# Designing a minibinder for a lipocalin-like target

The target is a lipocalin-like domain-containing protein from Cytophagales.

Target sequence: MSPHKLFWTALLIMLNVACSQSDDAVAPATEATLSADINGQSFTTGSAVSTYEKATKRLTVTGSTNTHQVGFTLVDFSGASAITLEDRLSNKSTGSYVDVKKNTMYTIQGGRTGTVTVTRFSGNVIEGTFSLKTYNSGDKTEVVVSNGQFKMPVENL

Starting minibinder: DDEEFIKIFQPAKKIINKLKKRGFSPEIIYAYAQRKILELSGDDEEKALEFFNFVRKIFLKIV

Modelled complex:
Amino acid sequence: MSPHKLFWTALLIMLNVACSQSDDAVAPATEATLSADINGQSFTTGSAVSTYEKATKRLTVTGSTNTHQVGFTLVDFSGASAITLEDRLSNKSTGSYVDVKKNTMYTIQGGRTGTVTVTRFSGNVIEGTFSLKTYNSGDKTEVVVSNGQFKMPVENL
Amino acid sequence: DDEEFIKIFQPAKKIINKLKKRGFSPEIIYAYAQRKILELSGDDEEKALEFFNFVRKIFLKIV
Repeated sequence: MSPHKLFWTALLIMLNVACSQSDDAVAPATEATLSADINGQSFTTGSAVSTYEKATKRLTVTGSTNTHQVGFTLVDFSGASAITLEDRLSNKSTGSYVDVKKNTMYTIQGGRTGTVTVTRFSGNVIEGTFSLKTYNSGDKTEVVVSNGQFKMPVENL
Repeated sequence: DDEEFIKIFQPAKKIINKLKKRGFSPEIIYAYAQRKILELSGDDEEKALEFFNFVRKIFLKIV
């Protein structure tokens, strides 16, 4: 058996054991909202999460419906600021979009950028605006995310 | 490389489990996980896709 196949098998077993609890369906106490236009078509969702890793200063925001997923990661983040979203391979702040039905991911690449303006990072809440242009080389199409807005609790990690 | 895989997946696993305990839906957790794995996998697109499919099908059980 190749080392890669053995590794996948062992990892699968560990993941299944870690997920034994089943009745913890407590919703978050604070409402979350994310909205944007996807190629000009508006969407709004309350299914959104923000995480903050204080040790590495990495802040994420993700929002999802059954058709759209959008989000970004801010590096070296410490508070309200304006941040450029850059190429996914840059090791800097970046973002992405997923077309859920096509299971297709669009990333910032090919000279494209985005922006995030964080207007609040206090009281375990993050709030601001965003936009980004994304691309998928497989289908050679661009997805433009514009007029983005977010407000949600931050899950401190 | 087994060592590289462990470095990518371990941080995501801990956060995924925390988000599950907080009551977030599998769909939003998967969306978060995809972003984190993409961030950690660098330019190895084939490996990132492999991790996406693994996390979706096995850990989060999303069709």

All structures and outcomes here are computed rather than measured, with each effect judged by how a structure prediction model scores the interface.

## Step 1

Problem: In the binder, Phe5 of helix 1 has no steady target contact, while Ile28 of helix 2 lies against target Ser47, Ala48, Val49, Thr62 and Gly63. What does F5I/I28L do?

Solution: Predicted affinity is about the same, so the starting design remains the incumbent. Ile5 reaches target Met1, and Leu28 covers the same patch except Gly63. This surface seems to accept either aliphatic shape.

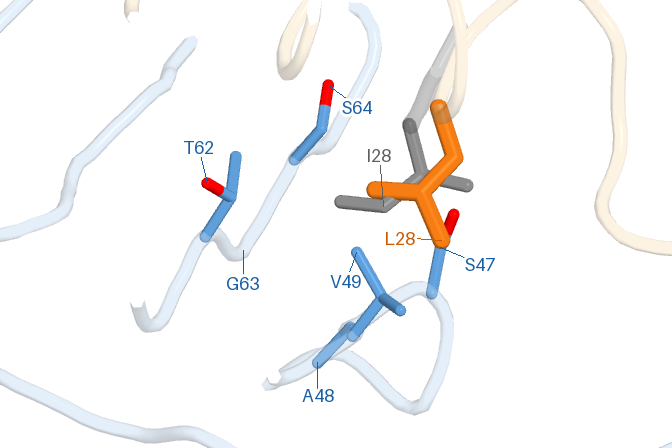
I28L beside target Ser47, Ala48, Val49 and Thr62, with the old side chain gray, the new one orange and target residues blue. The close-ups each come from a single predicted structure, whose polar contacts are dashed; a bond that most other predictions lack is treated as absent in the text.

## Step 2

Problem: The binder's loop residue Phe24 rests on target Val49 and Glu155. In helix 2, Ala31 meets target Gln69, and Leu38 meets target Arg88 and Met105. How does F24S/A31V/L38F fare?

Solution: It scores far below the incumbent and cannot be placed confidently. Serine may give up useful aromatic packing, or Phe38 may crowd its neighbors, but the edits cannot be separated.

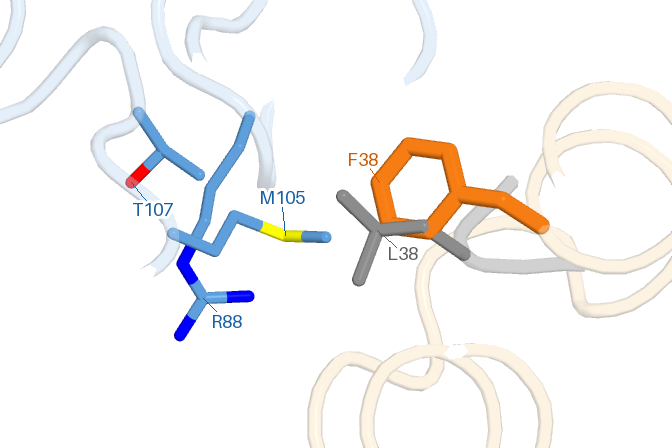
L38F with target Arg88, Met105 and Thr107.

## Step 3

Problem: Binder Glu27, in helix 2, grazes target Ser64, and Glu50, in helix 3, has no lasting contact. Does E27R/E50D matter?

Solution: Predicted binding hardly changes, and the incumbent stays. Arg27 hydrogen-bonds to the backbone of target Ala48 and touches Val49, while Asp50 remains free. In the shifted pose, binder Phe24 loses target Glu155, so gains and losses may cancel.

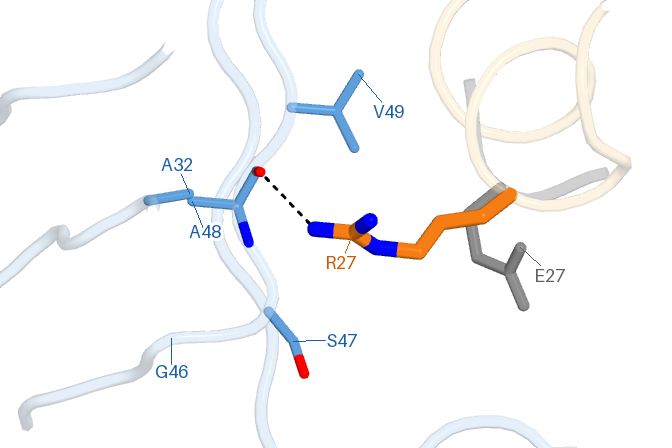
E27R near target Ala48 and Val49, with the old binder laid onto the new pose.

## Step 4

Problem: Binder Glu39, in helix 2, forms a salt bridge with target Arg58. What follows from E39Q?

Solution: The variant is expected to be a weaker binder and is dropped. Its placement is uncertain. Glutamine keeps the shape but removes the charge, suggesting that this particular design leans on the salt bridge.

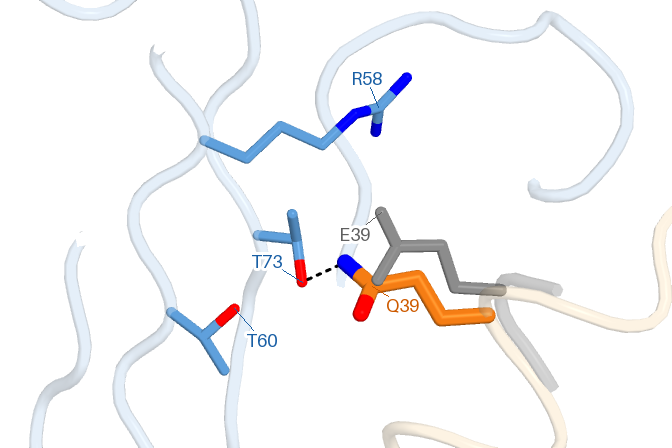
E39Q with target Arg58, Thr60 and Thr73.

## Step 5

Problem: In binder helix 2, Ala31 touches target Gln69, and Gln34 brushes target Gln69 and Val98. Arg35 lies on target Gly71 and Phe72, hydrogen-bonding to Thr62, Ser96 and the Gly71 backbone. What is the effect of A31E/Q34K/R35Y?

Solution: The edits are predicted to diminish binding sharply, leaving no reliable pose, and are discarded. Tyrosine probably cannot replace arginine's spread of hydrogen-bond donors, although the new charges could also contribute.

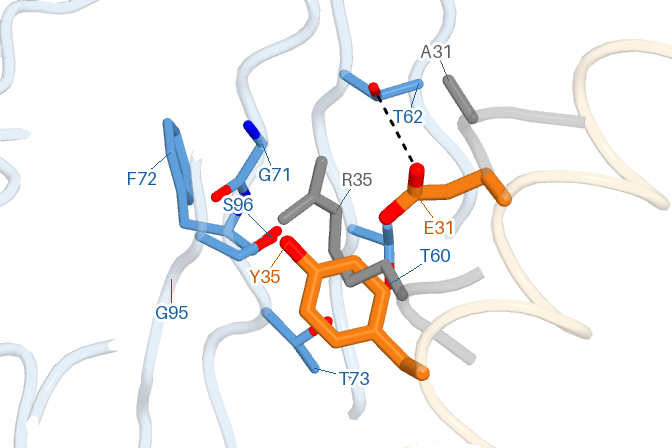
R35Y and A31E with target Thr62, Gly71, Phe72 and Ser96.

## Step 6

Problem: Binder Ile28 covers target Ser47 to Val49, Thr62 and Gly63. One helical turn along, Tyr32 touches only target Thr60. How does I28L/Y32H compare?

Solution: Predicted affinity is higher, and this becomes the incumbent. The pose shifts, with Leu28 keeping most of its patch. His32 nestles among target Val49, Thr51, Thr60, Val61 and Thr62, hydrogen-bonding to Thr51 and Thr62. Its smaller polar ring seems to suit these hydroxyl-bearing strands. Since I28L made little difference alongside F5I, histidine is the likelier cause, though it is not tested alone.

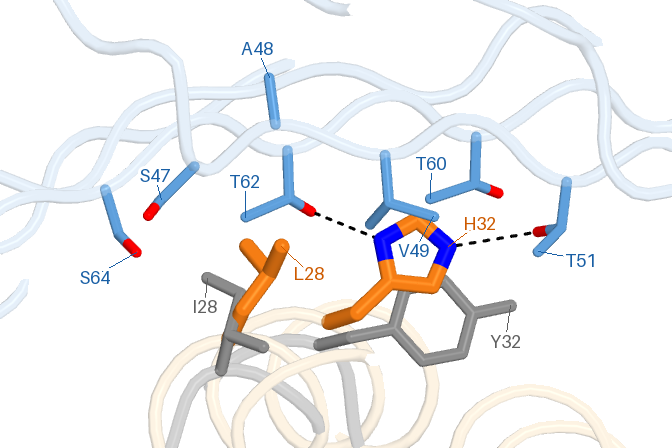
I28L and Y32H near target Val49, Thr51, Thr60 and Thr62, with the old binder laid onto the new pose.

## Step 7

Problem: Binder Arg22, in helix 1, pairs with target Glu155. Arg35 hydrogen-bonds to target Thr62 and Ser96 and to the backbones of Val70, Gly71 and Ser96. What does R22E/R35H bring?

Solution: The modelled interaction gets weaker, so the incumbent holds. Glu22 places a negative charge near target Glu155, and His35 retains only the Gly71 hydrogen bond. Repulsion and shorter reach are both plausible causes.

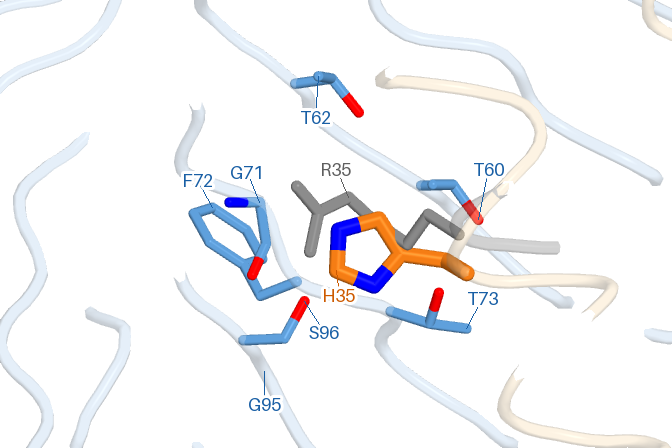
R35H with target Thr62, Gly71 and Ser96.

## Step 8

Problem: Binder Lys14, in helix 1, leans on target Leu157. What happens with K14R?

Solution: It scores level with the incumbent and is not kept. Arg14 trades that packing for a salt bridge with target Glu53, apparently an even exchange.

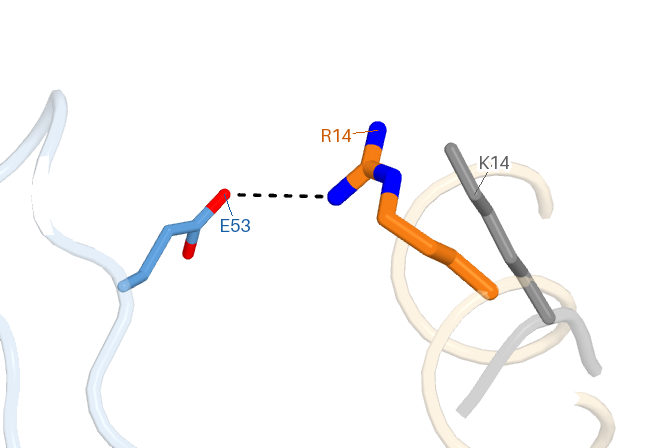
K14R near target Glu53, with the old binder laid onto the new pose.

## Step 9

Problem: Binder Ala31 sits against target Gln69, while Ile62, at the end of helix 3, has no steady partner. What does A31V/I62Y change?

Solution: Predicted affinity barely moves, and neither edit carries forward. Val31 adds target Thr62, and Tyr62 finds target Trp8. The pose shifts and the binder loses backbone hydrogen bonds involving target Val70 and Arg88, perhaps offsetting the added packing.

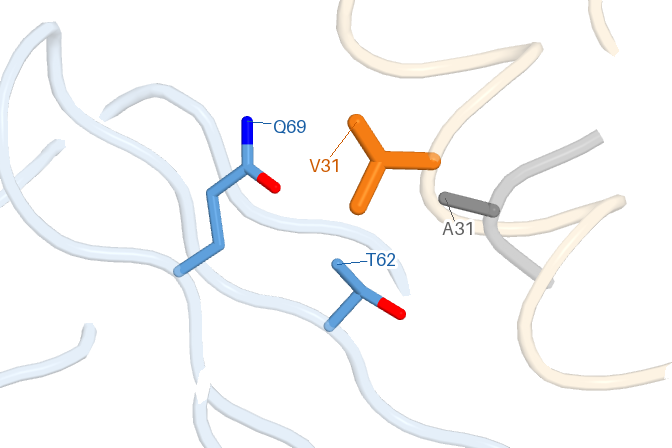
A31V with target Thr62 and Gln69.

## Step 10

Problem: Binder His32 packs into the target's strands and hydrogen-bonds to target Thr51 and Thr62, while binder Ile62 makes no consistent contact. How does H32Y/I62W score?

Solution: It falls below the incumbent and is set aside. Tyr32 touches target Thr51 and Thr60 without those hydrogen bonds, and Trp62 finds no partner. Together with step 6, this suggests that histidine fits better here.

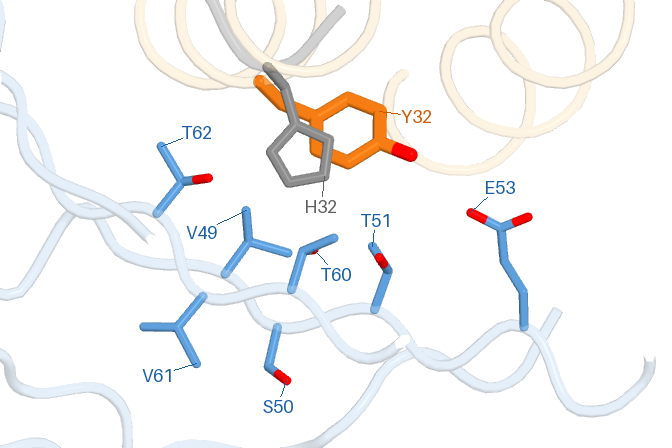
H32Y with target Thr51, Thr60 and Thr62.

## Step 11

Problem: Binder Leu28 rests on target Ser47 to Val49 and Thr62. Binder Glu39 pairs with target Arg58 and hydrogen-bonds to Thr73. What comes of L28K/E39A?

Solution: A much weaker binder is expected, with no trustworthy pose, so the incumbent remains. Lysine brings charge to an uncharged patch, and alanine removes the polar group at position 39. Either could be responsible.

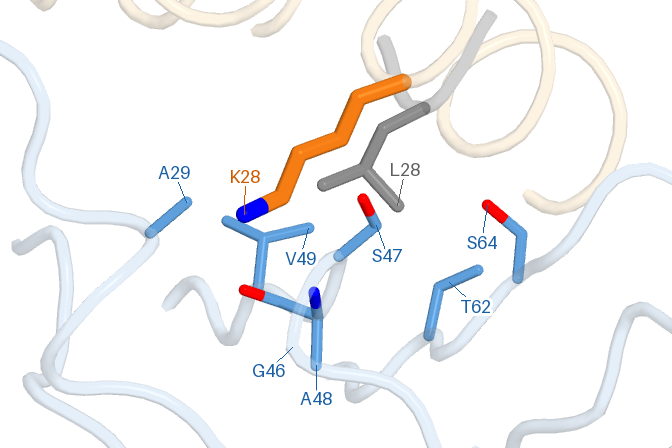
L28K near target Ser47, Ala48, Val49 and Thr62, with the variant laid onto the earlier pose.

## Step 12

Problem: In binder helix 1, Lys18 touches target Leu157 and hydrogen-bonds to the Asn156 backbone. In helix 2, Lys36 pairs with target Glu53 but lies near the positive Arg58, and Glu39 engages target Arg58 and Thr73. What does K18A/K36V/E39Q do?

Solution: The combination is predicted to boost binding and becomes the incumbent. In a shifted pose, Ala18 only skims target Leu157, and Val36 packs against target Thr60. Gln39 lies on target Thr73, Val75 and Thr94, hydrogen-bonding to the backbones of Asn91 and Lys92.

E39Q alone lowered predicted affinity in step 4, so context matters. Removing Lys36's repulsion from target Arg58 may make the salt bridge dispensable, but no single edit can be credited.

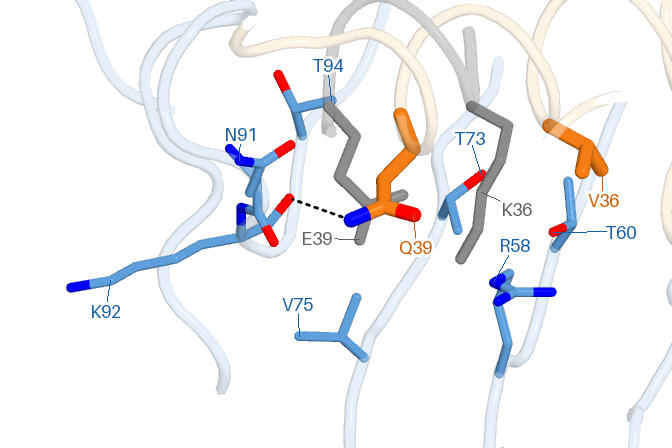
E39Q and K36V with target Arg58, Thr60, Thr73, Asn91 and Lys92.

## Step 13

Problem: In helix 2, binder Leu28 covers target Ser47 to Val49 and Thr62, and binder Leu40 packs against target Arg58. What is the result of L28W/L40N?

Solution: Predicted affinity is much lower, and both edits are dropped. Trp28 keeps only target Ser47, now with a hydrogen bond, and Asn40 has no stable contact. The pose moves, and binder Gln39 loses target Val75 and its hydrogen bond to the Asn91 backbone. Tryptophan may be too bulky, though lost packing at position 40 could matter too.

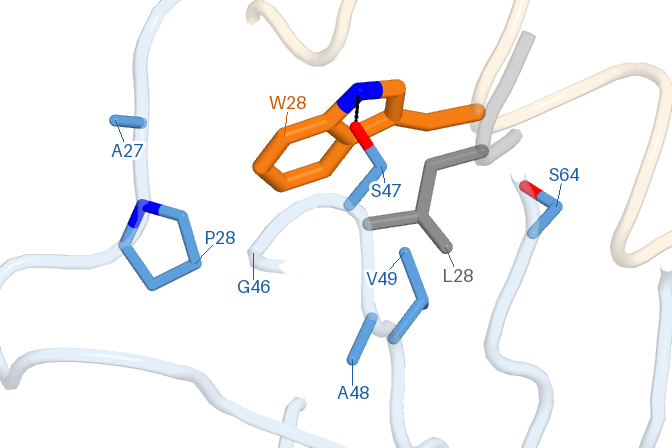
L28W with target Ser47, Ala48 and Val49.

## Step 14

Problem: Binder Arg22 pairs with target Glu155 and hydrogen-bonds to the Asn156 backbone. In the binder's loops, Gly23 grazes target Val26, and Gly42 grazes target Arg88, Leu89 and Asn91. How does R22M/G23I/G42M fare?

Solution: The modelled interaction gets far weaker, with no dependable placement, and the incumbent stands. Methionine cannot form Arg22's salt bridge, and replacing the glycines may strain the turns between helices.

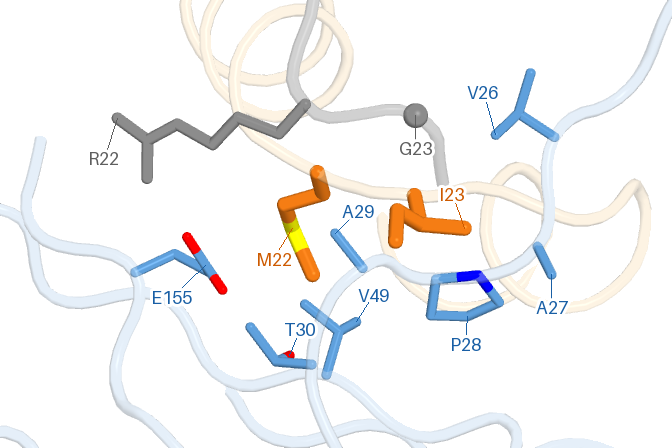
R22M and G23I near target Val26 and Glu155, with the variant laid onto the earlier pose.

## Step 15

Problem: Binder Glu45, in helix 3, makes only glancing contact with target Arg88 and Leu89. What does E45A do?

Solution: It scores far above the incumbent and replaces it. Ala45 has no steady target contact, but the pose shifts. Binder Phe5, Phe9 and Lys13 now meet Met1, Ile13 and Asn16, respectively, at the target's N-terminal end. The effect appears indirect, and the contacts do not explain why alanine causes it.

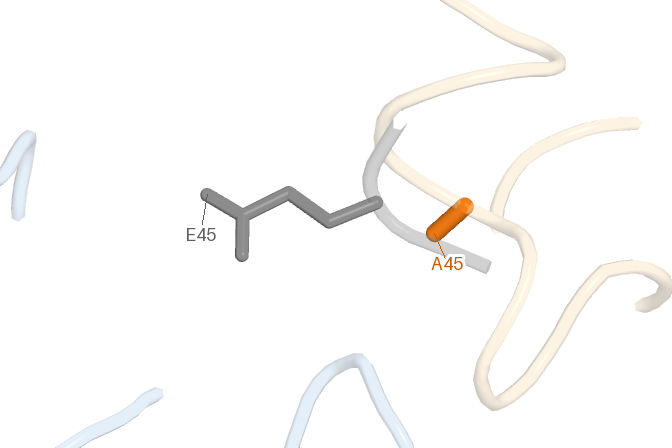
E45A, with the old binder laid onto the new pose and no target residue close enough to draw.

## Step 16

Problem: Binder Arg35 lies on target Thr62, Val70 and Gly71. Its side chain hydrogen-bonds to target Ser96 and the backbones of Gln69 and Ser96. What follows from R35N?

Solution: This edit is predicted to diminish binding greatly and is not kept. Asn35 hydrogen-bonds to target Thr62 and Ser96, but loses those backbone bonds and the packing on Thr62 and Val70. Arginine's length and array of donors probably matter, consistent with the tyrosine and histidine variants.

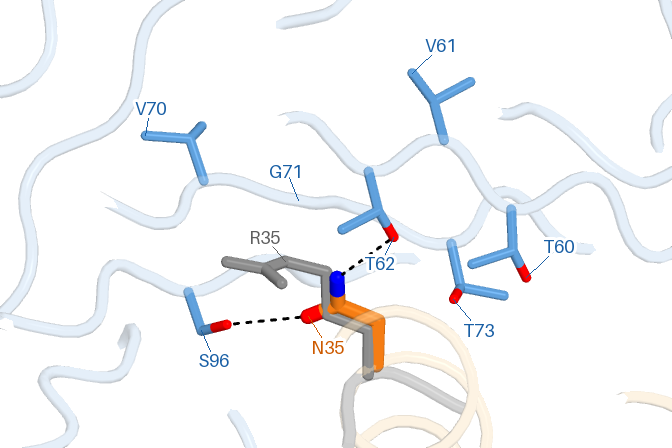
R35N with target Thr62, Val70, Gly71 and Ser96.

## The final design

The best design comes from step 15. It carries K18A/I28L/Y32H/K36V/E39Q/E45A and scores far above the start, with a confidently predicted interface.

Final sequence: DDEEFIKIFQPAKKIINALKKRGFSPELIYAHAQRVILQLSGDDAEKALEFFNFVRKIFLKIV

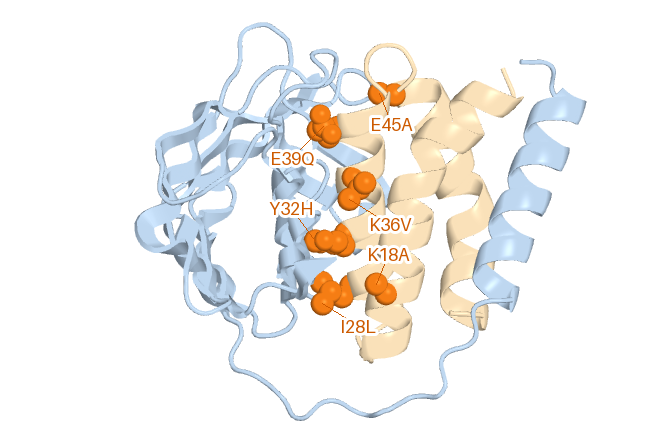
The final complex, with the target pale blue, the binder pale orange and side chains that differ from the start as orange spheres.

## What this target wants

The predictions favor binder helix 2 lying across the target's strands, with a medium aliphatic side chain at position 28, histidine at 32 for target Thr51 and Thr62, and arginine at 35 reaching toward target Ser96. Binder Val36 and Gln39 are favored in combination with Ala18, as is Ala45 in that background.

In the final model, binder Arg22 and Phe24 hold the edge near target Glu155, and Leu40 rests on target Arg58. Binder Phe5, Phe9, Phe51, Val55 and Ile62 offer hydrophobic surface to the target's N-terminal helix, though their individual value is unproven.

The predictions argue most clearly against replacing binder Arg35. With less certainty, since edits came together, they disfavor lysine or tryptophan at 28, tyrosine at 32, losing the positive charge at 22 and adding bulk at the loop glycines. Extra contacts alone often leave predicted affinity unchanged.